# Fitting a minibinder to an Hpt domain

The binder covers a mostly helical surface on an Hpt domain-containing protein from Flammeovirga, where nonpolar side chains lie among polar and charged ones.

Target: MDTLFFKTYSSIPLLKQNVWLKFKTFAREDQLKLLIETFGNDVHDLVDATRQGIAQNSKMKVKRSLHTLKGMAATVGASRLQFIAQKAESLDPQLIRKNHLIEEIEKCGNASVKEMNNS

Starting binder, 72 residues: MLHERLIRFARDAAEHLVPSRSAPFNEIVARILLDALEEAGGGVPRDELEFARDVLERLIERSREAAREAAQ

Computed backbone of the complex, before any changes:
């Protein structure tokens, strides 16, 4: 894992507040709860799809699921998750596995959901 | 203006959201934005409201279609 990557990744906030706060402004309380739950469930499903693509050595499947994850993260301001999903999307599946990026993506996604619930 | 920020935000969301197996996420985001646009009411020009609604509803439709295709 590149030292520059780790420094950059760690410096990115879990949530970009100017984006996330817009949802808190626009959404009713019940909608915000549903958004957070749905985000968490879909992150889990996309991580699983990425694992399946890695096991199949399918660049197409891995790119598709990570591209979707990147878009979801960008939409709600999950900037750290967005960053690692974007970096992983461009890699060969075996490099994603070798560098344990899917495990880091899962951890980052869980942390993002926790931050949404605490904000 | 508030409605300009909301319309730009809706457009940016549509640009980032992928019609895919994340149809539930796309739908809740679109619903939040549509409800906010309707709450703003008279502060949003009618043609801009209809455009934003069309973009968000088409996103929902394409996402559901993509999710169905992925399940086959």
């Amino acid at each position: 894992m590149d030292t520059l990557f780790f420094k950059t990744y760690s410096s990115i906030p879990l949530l970009k507040q100017n984006v996330w706060l817009k949802f808190k402004t626009f959404a009713r309380e019940d909608q915000l709860k549903l958004l957070i739950e749905t985000f968490g469930n879909d992150v889990h499903d996309l991580v699983d799809a990425t694992r399946q693509g890695i096991a199949q050595n399918s660049k197409m499947k891995v790119k598709r699921s990570l591209h979707t994850l990147k878009g979801m993260a960008a939409t709600v301001g999950a900037s750290r998750l967005q960053f690692i999903a974007q970096k992983a999307e461009s890699l060969d599946p075996q490099l994603i596995r070798k560098n344990h990026l899917i495990e880091e993506i899962e951890k980052c996604g869980n942390a993002s959901v926790k931050e949404m619930n605490n904000s | 203006m508030l409605h300009e920020r909301l319309i730009r935000f809706a457009r940016d969301a549509a640009e980032h959201l992928v019609p895919s197996r994340s149809a539930p996420f796309n739908e809740i985001v679109a619903r939040i934005l549509l409800d906010a646009l309707e709450e703003a009411g008279g502060g949003v020009p009618r043609d801009e409201l209809e455009f934003a609604r069309d973009v968000l509803e088409r996103l929902i439709e394409r996402s559901r279609e993509a999710a169905r295709e992925a399940a086959q």

Every structure and binding outcome here is computed; none is measured. Each step mutates the template, the best design so far, and is judged against it.

## Step 1: F9W, I28K, V29S

Binder Phe9 lies against target Lys22, Phe23 and Phe26, binder Ile28 against target Gln31, Leu34, Leu35 and Thr38, and binder Val29 against target Phe23 and Thr75. Would these mutations be a setback?

Prediction: Yes, binding worsens greatly. No reliable pose emerges. Putting polar groups against greasy surfaces is a likely cause.

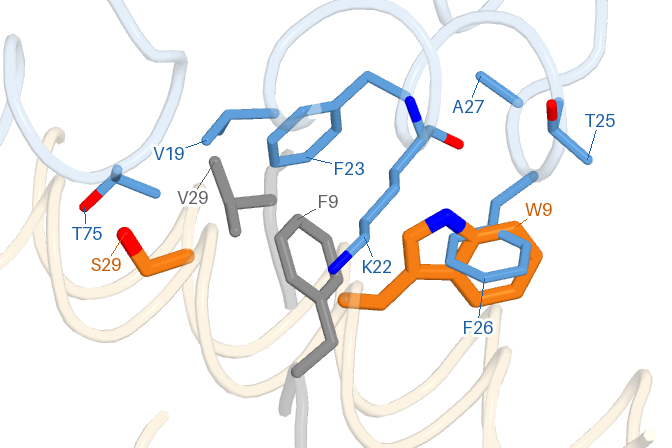
F9W and V29S, laid onto the template's pose near target Phe23, Phe26 and Thr75, with old side chains gray, new ones orange and target residues blue. In every panel, a dashed line is a polar contact in that particular model; the text goes by what most predictions agree on, which may be fewer bonds.

## Step 2: F25L, I32Q

Binder Phe25 nestles among target Leu35, Phe39, Met72, Thr75 and Val76. Binder Ile32 meets target Phe23, Phe26, Ala27, Gln31 and Leu35. Could you say whether this pair is favourable?

Prediction: No, strongly unfavourable. The binder cannot be placed with confidence. Leucine may underfill one nonpolar site while glutamine brings an amide into the other.

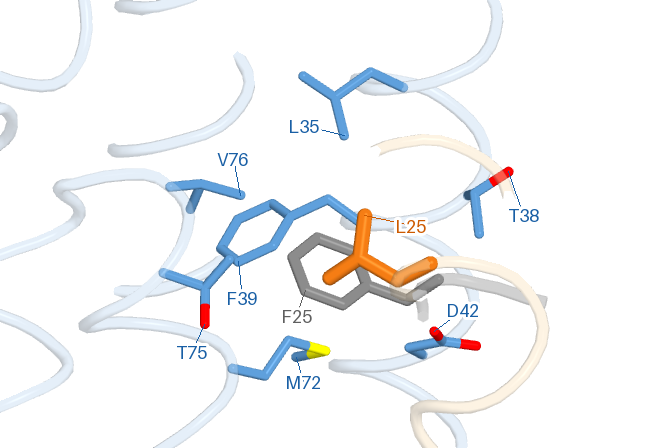
F25L near target Leu35, Phe39 and Met72.

## Step 3: S20F, I32T

Binder Ser20, in a loop, touches target Thr68, while binder Ile32 reaches target Phe23 and Phe26. Do these mutations bring stronger binding?

Prediction: No, binding weakens. Binder Phe20 only grazes target Arg64 and Thr68, and binder Thr32 keeps just target Ala27 and Gln31. Threonine seems too short and polar to cover the rings.

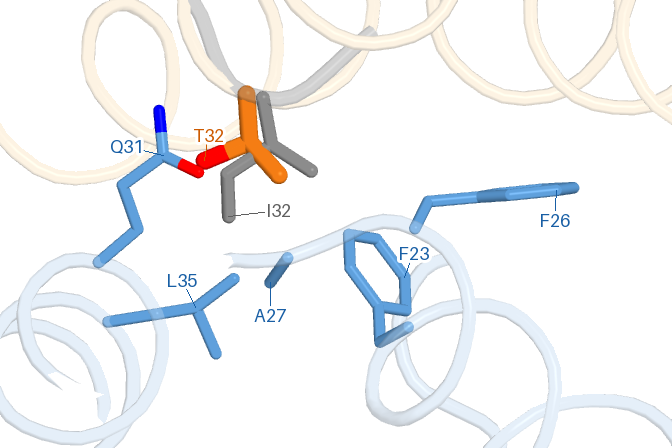
I32T near target Phe23, Phe26 and Ala27.

## Step 4: I32R, D35N

Beside the nonpolar contacts of binder Ile32, binder Asp35 forms a salt bridge with target Arg28 and a hydrogen bond with target Gln31. Do these mutations compromise binding?

Prediction: Yes, severely. No dependable complex appears. The pair removes a negative charge and adds a positive one near target Arg28, which may repel it.

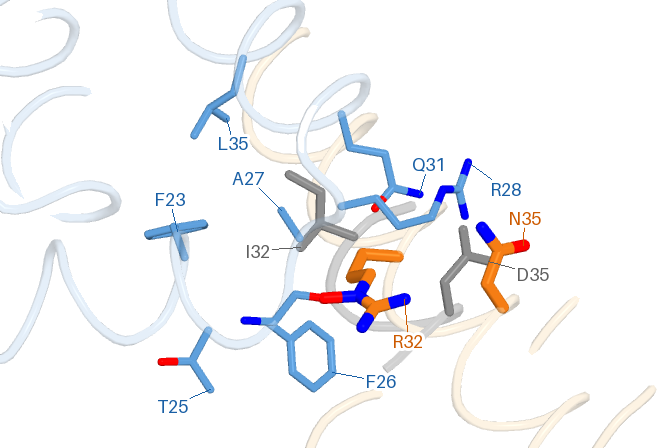
I32R and D35N near target Phe26, Arg28 and Gln31.

## Step 5: A13L, F25K

Binder Ala13 brushes target Thr75, and binder Phe25 fills the pocket by target Phe39. Would these mutations set the binder back?

Prediction: Yes, a long way. The pose is uncertain, plausibly because burying lysine's charge among nonpolar groups is costly.

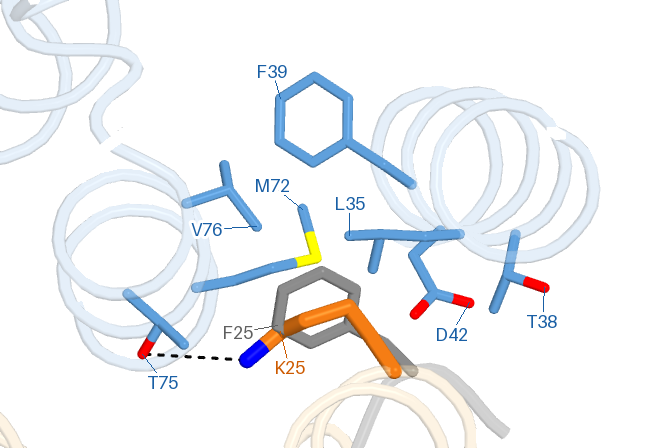
F25K near target Phe39, Met72 and Val76.

## Step 6: L2F, F25L, I32K

Binder Leu2 skims target Phe26, while binder Phe25 and Ile32 both contact target Leu35. Is this combination favourable?

Prediction: No, highly unfavourable. No convincing arrangement is found. Both central nonpolar contacts are altered, so their separate costs remain unknown.

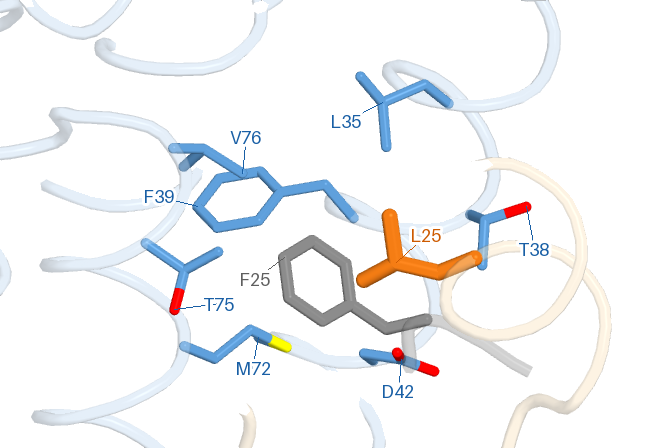
F25L near target Leu35, Phe39 and Val76.

## Step 7: R31L, I32V

Binder Arg31 grazes target Gln31, and binder Ile32 spans target Phe23 to Leu35. Does this pair strengthen binding?

Prediction: No, binding weakens. Binder Leu31 remains marginal, and binder Val32 loses target Phe23 and Leu35, suggesting that even one carbon matters. The pose also shifts: binder Leu6 and Phe9 lose contacts, while binder Asp47 pairs with target Lys22.

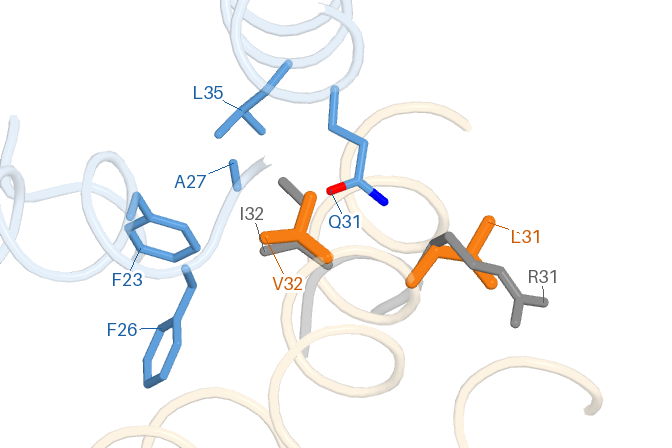
I32V and R31L near target Phe23, Gln31 and Leu35.

## Step 8: L6I, V18L, A36V

Binder Leu6 and Ala36 touch target Phe26, and binder Val18 rests against target His67 and Thr68. Do these mutations compromise binding?

Prediction: Yes, binding suffers. Binder Val36 keeps its partner, but binder Ile6 and Leu18 hold no lasting contact. Similar chemistry apparently cannot make up for a different shape.

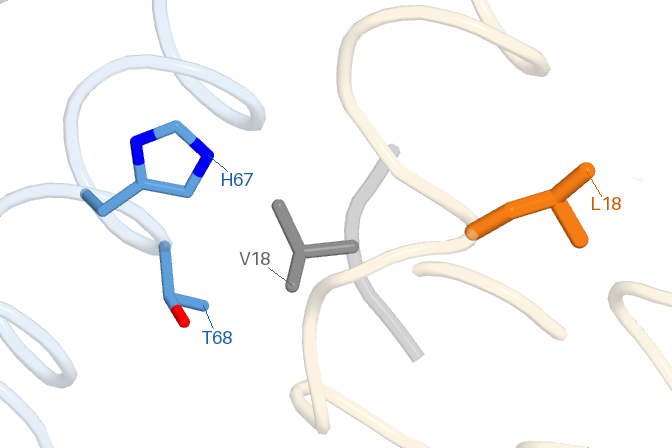
V18L near target His67 and Thr68.

## Step 9: F25E, L33R, A36P

Binder Phe25 occupies its pocket, while binder Ala36 and, faintly, Leu33 meet target Phe26. Would these mutations be a move backward?

Prediction: Yes, binding worsens sharply. No trustworthy pose results. Glutamate would bury a charge near target Asp42, and proline may disrupt the binder's second helix.

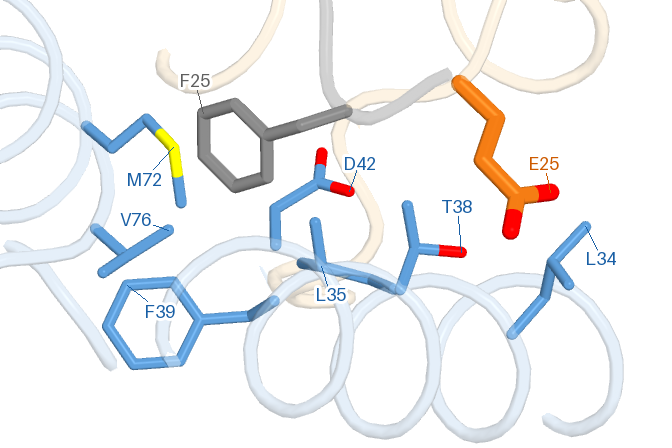
F25E, laid onto the template's pose near target Phe39, Asp42 and Met72.

## Step 10: P24D, A36R, V44M

Binder Pro24 brushes target Thr38 and Asp42, binder Ala36 touches target Phe26, and binder Val44 has no steady partner. Could you say whether these mutations help?

Prediction: Yes, they are favourable, and this becomes the template. Binder Asp24 grazes target Thr38, while binder Arg36 and Met44 lie against target Phe26.

The pose shifts: binder Leu6 and Phe9 let go, binder Leu33 and Glu48 engage target Phe26, and binder Asp47 bridges to target Lys22. Step 7 shifts similarly yet fares worse, so fuller enclosure of that ring is a likelier explanation than the movement alone.

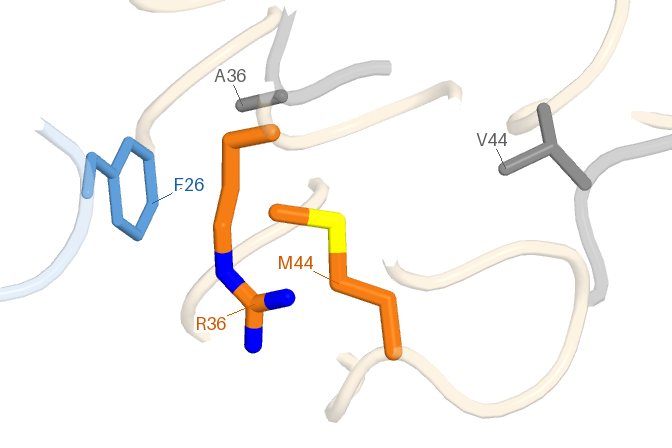
A36R and V44M beside target Phe26.

## Step 11: F25Q, V55S

Binder Phe25 still fills its pocket, and binder Val55 skims target Phe23 and Thr75. Does this pair bring stronger binding?

Prediction: No, binding weakens greatly. Binder Gln25 hydrogen-bonds to the backbone of target Met72 but loses target Leu35, Phe39 and Val76; binder Ser55 loses touch. The hydrogen bond seems a poor trade for a filled pocket.

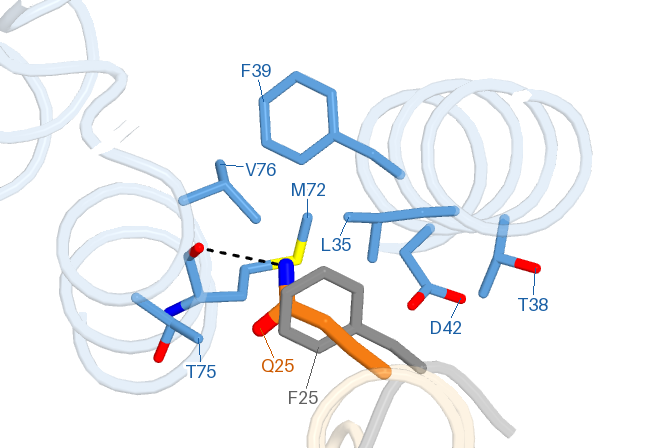
F25Q near target Phe39, Met72 and Thr75.

## Step 12: R21P, R62Q

Binder Arg21 touches target Leu46 and hydrogen-bonds to the backbone of target Asp45. Binder Arg62 lies over target Gly71 and Met72. Do these mutations compromise binding?

Prediction: They don't; they strengthen it, and both carry forward. Binder Pro21 keeps target Leu46, and binder Gln62 hydrogen-bonds to the backbone of target Gly71. Hydrogen bonds also form from binder Phe25's backbone to target Asp42, and from binder Gln72 to target Arg64. Proline may steady the loop, although binder Asp24 now sits near the like-charged target Asp42.

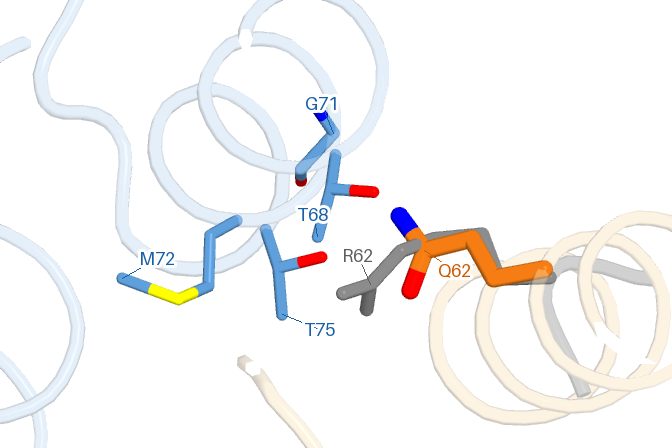
R62Q near target Gly71 and Met72.

## Step 13: P21L, S22P, D24R

Binder Pro21 touches target Leu46, binder Ser22 touches target Met72, and binder Asp24 neighbours target Asp42. Would these mutations be a setback?

Prediction: Yes, a large one. Binder Leu21 moves to target Thr68 and Gly71, binder Pro22 adds target Asp42 and Thr68, and binder Arg24 forms no salt bridge. The pose shifts, and binder Phe25 loses target Phe39 and its hydrogen bond, suggesting that this loop positions the ring.

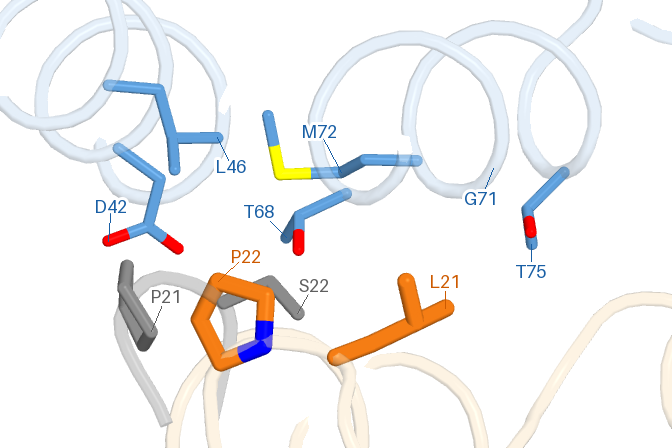
S22P and P21L near target Asp42, Leu46 and Thr68.

## Step 14: I32L, E48W

Binder Ile32 now meets target Phe26, Ala27, Gln31 and Leu35, and binder Glu48 meets target Lys22 and Phe26. Is this pair favourable?

Prediction: No, unfavourable. Binder Leu32 trades target Gln31 and Leu35 for Phe23, and binder Trp48 adds target Thr25. Binder Asp47's salt bridge and Gln72's hydrogen bond disappear, perhaps outweighing the added bulk.

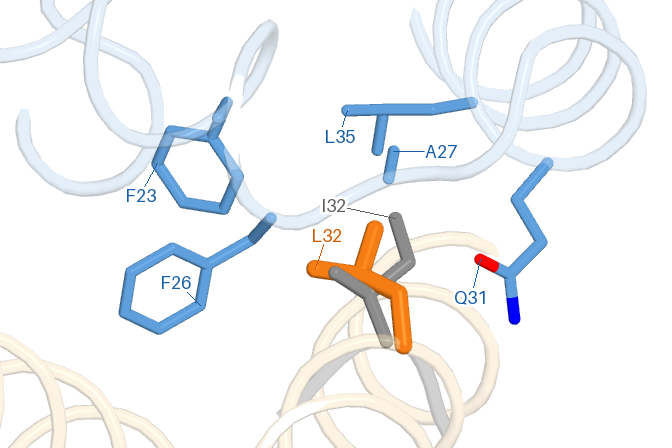
I32L near target Phe23, Gln31 and Leu35.

## Step 15: I28V, D47N, F51Y

Binder Ile28 contacts target Leu34, Leu35 and Thr38, binder Asp47 pairs with target Lys22, and binder Phe51 sits among target Val19, Lys22, Phe23 and Phe26. Do these mutations strengthen binding?

Prediction: No, binding weakens greatly. Binder Val28 keeps its partners, but binder Asn47 and Tyr51 disengage as the pose shifts. The lost charge and added hydroxyl may loosen the binder's third helix from the target.

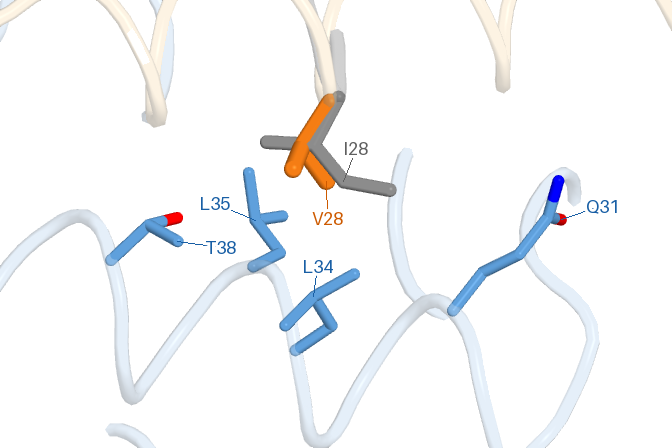
I28V near target Leu34, Leu35 and Thr38.

## Step 16: P19R, P21L, D35G

Binder Pro19 has no steady partner, binder Pro21 touches target Leu46, and binder Asp35 holds target Arg28 and Gln31. Do these mutations compromise binding?

Prediction: Yes, it declines. Binder Arg19 finds no partner and binder Leu21 keeps target Leu46. Binder Gly35 gives up both polar links, a probable cost, and may also destabilize its helix.

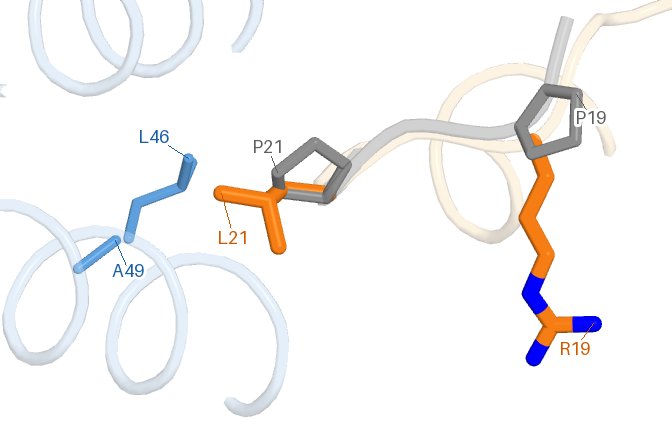
P21L and P19R near target Leu46 and Ala49.

## Step 17: D24G, F51Y

Binder Asp24 lies near target Asp42, and binder Phe51 reaches target Phe23 and its neighbours. Would this pair set the binder back?

Prediction: Yes, badly. Binder Gly24 removes the like-charge pairing, but binder Tyr51 loses target Phe23, and binder Gln72 loses its hydrogen bond. The hydroxyl may fit poorly, or glycine may loosen the second helix.

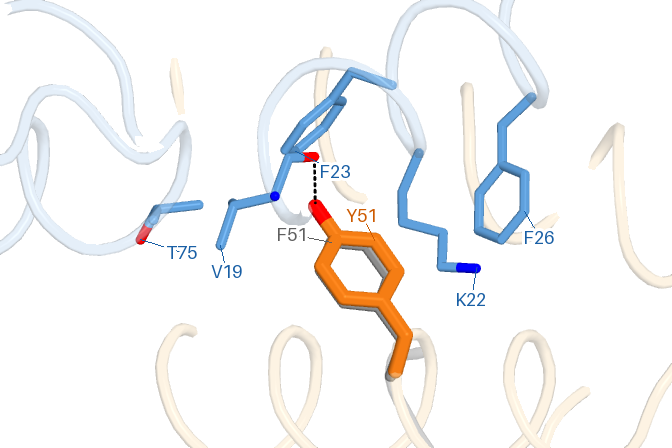
F51Y near target Val19, Phe23 and Phe26.

## Step 18: Q62M, S63Q

Binder Gln62 hydrogen-bonds to the backbone of target Gly71, while binder Ser63 makes no lasting contact. Could you say whether these mutations are favourable?

Prediction: Yes, favourable, giving a new template. Binder Met62 covers target Gly71 and Met72, and binder Gln63 stays clear. Arginine reached the same residues, so methionine's advantage may be covering them without a charge.

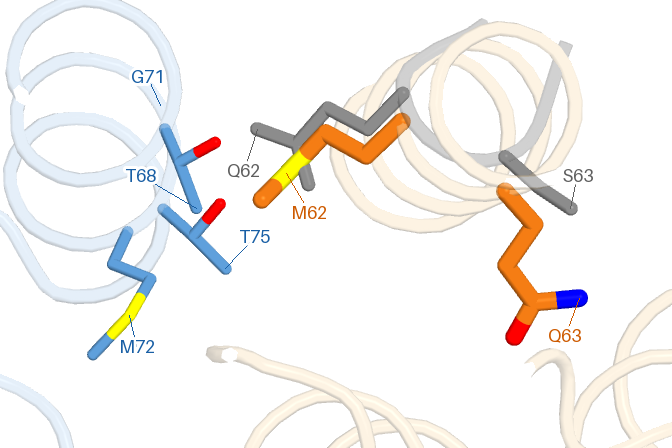
Q62M and S63Q near target Gly71 and Met72.

## Step 19: M1D, F9L

Neither binder Met1 nor Phe9 steadily contacts the target in this template. Does this pair bring stronger binding?

Prediction: No; binding roughly matches the template, which stays. Binder Asp1 and Leu9 also make no lasting contact, which probably explains the indifference.

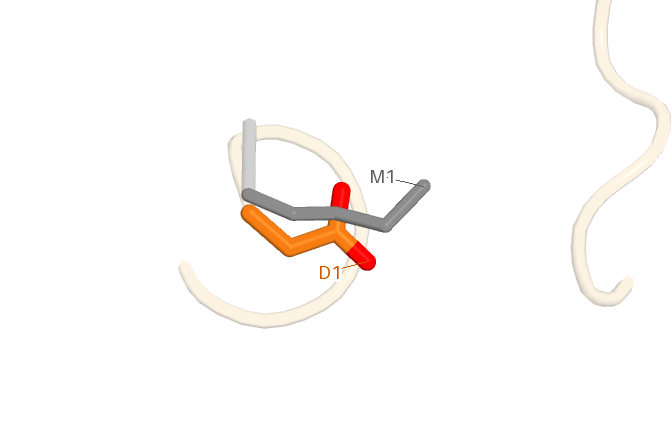
M1D, with no target residue close enough to draw.

## What the predictions favor

The best design comes from step 18 and carries R21P, P24D, A36R, V44M, R62M and S63Q. It is predicted to bind far better than the start, with a confidently modelled interface.

Final binder: MLHERLIRFARDAAEHLVPSPSADFNEIVARILLDRLEEAGGGMPRDELEFARDVLERLIEMQREAAREAAQ

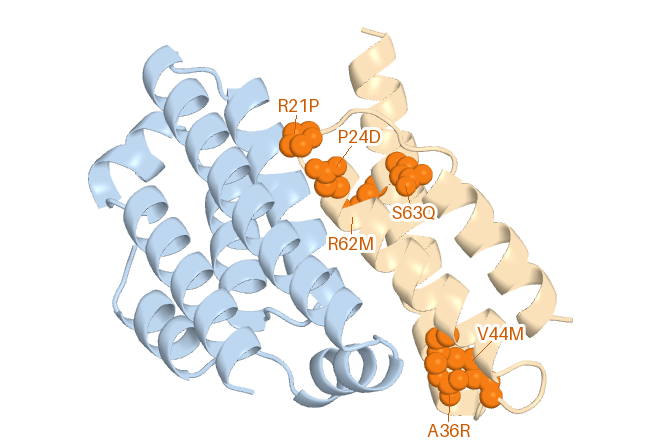
The final complex, with the target pale blue, the binder pale orange and side chains that differ from the start as orange spheres.

Because mutations come in groups, each position's role is inferred. The predictions favor a nonpolar core on the binder's second helix: Phe25 in the pocket by target Phe39, Ile28 against target Leu34, Val29 against target Phe23, and Ile32 between target Phe26 and Leu35. Every variant replacing binder Phe25 or Ile32 fares worse.

Around this core, they favor enclosing target Phe26 with binder Leu33, Arg36, Met44 and Phe51, and covering target Gly71 and Met72 with an uncharged side chain such as binder Met62. Acids at binder positions 35 and 47 suit target Arg28 and Lys22, and binder Pro21 suits the loop beside target Leu46.

They disfavor polar or smaller side chains in the core, tyrosine at binder position 51, removing either salt bridge, and reshaping the loop that leads into binder Phe25.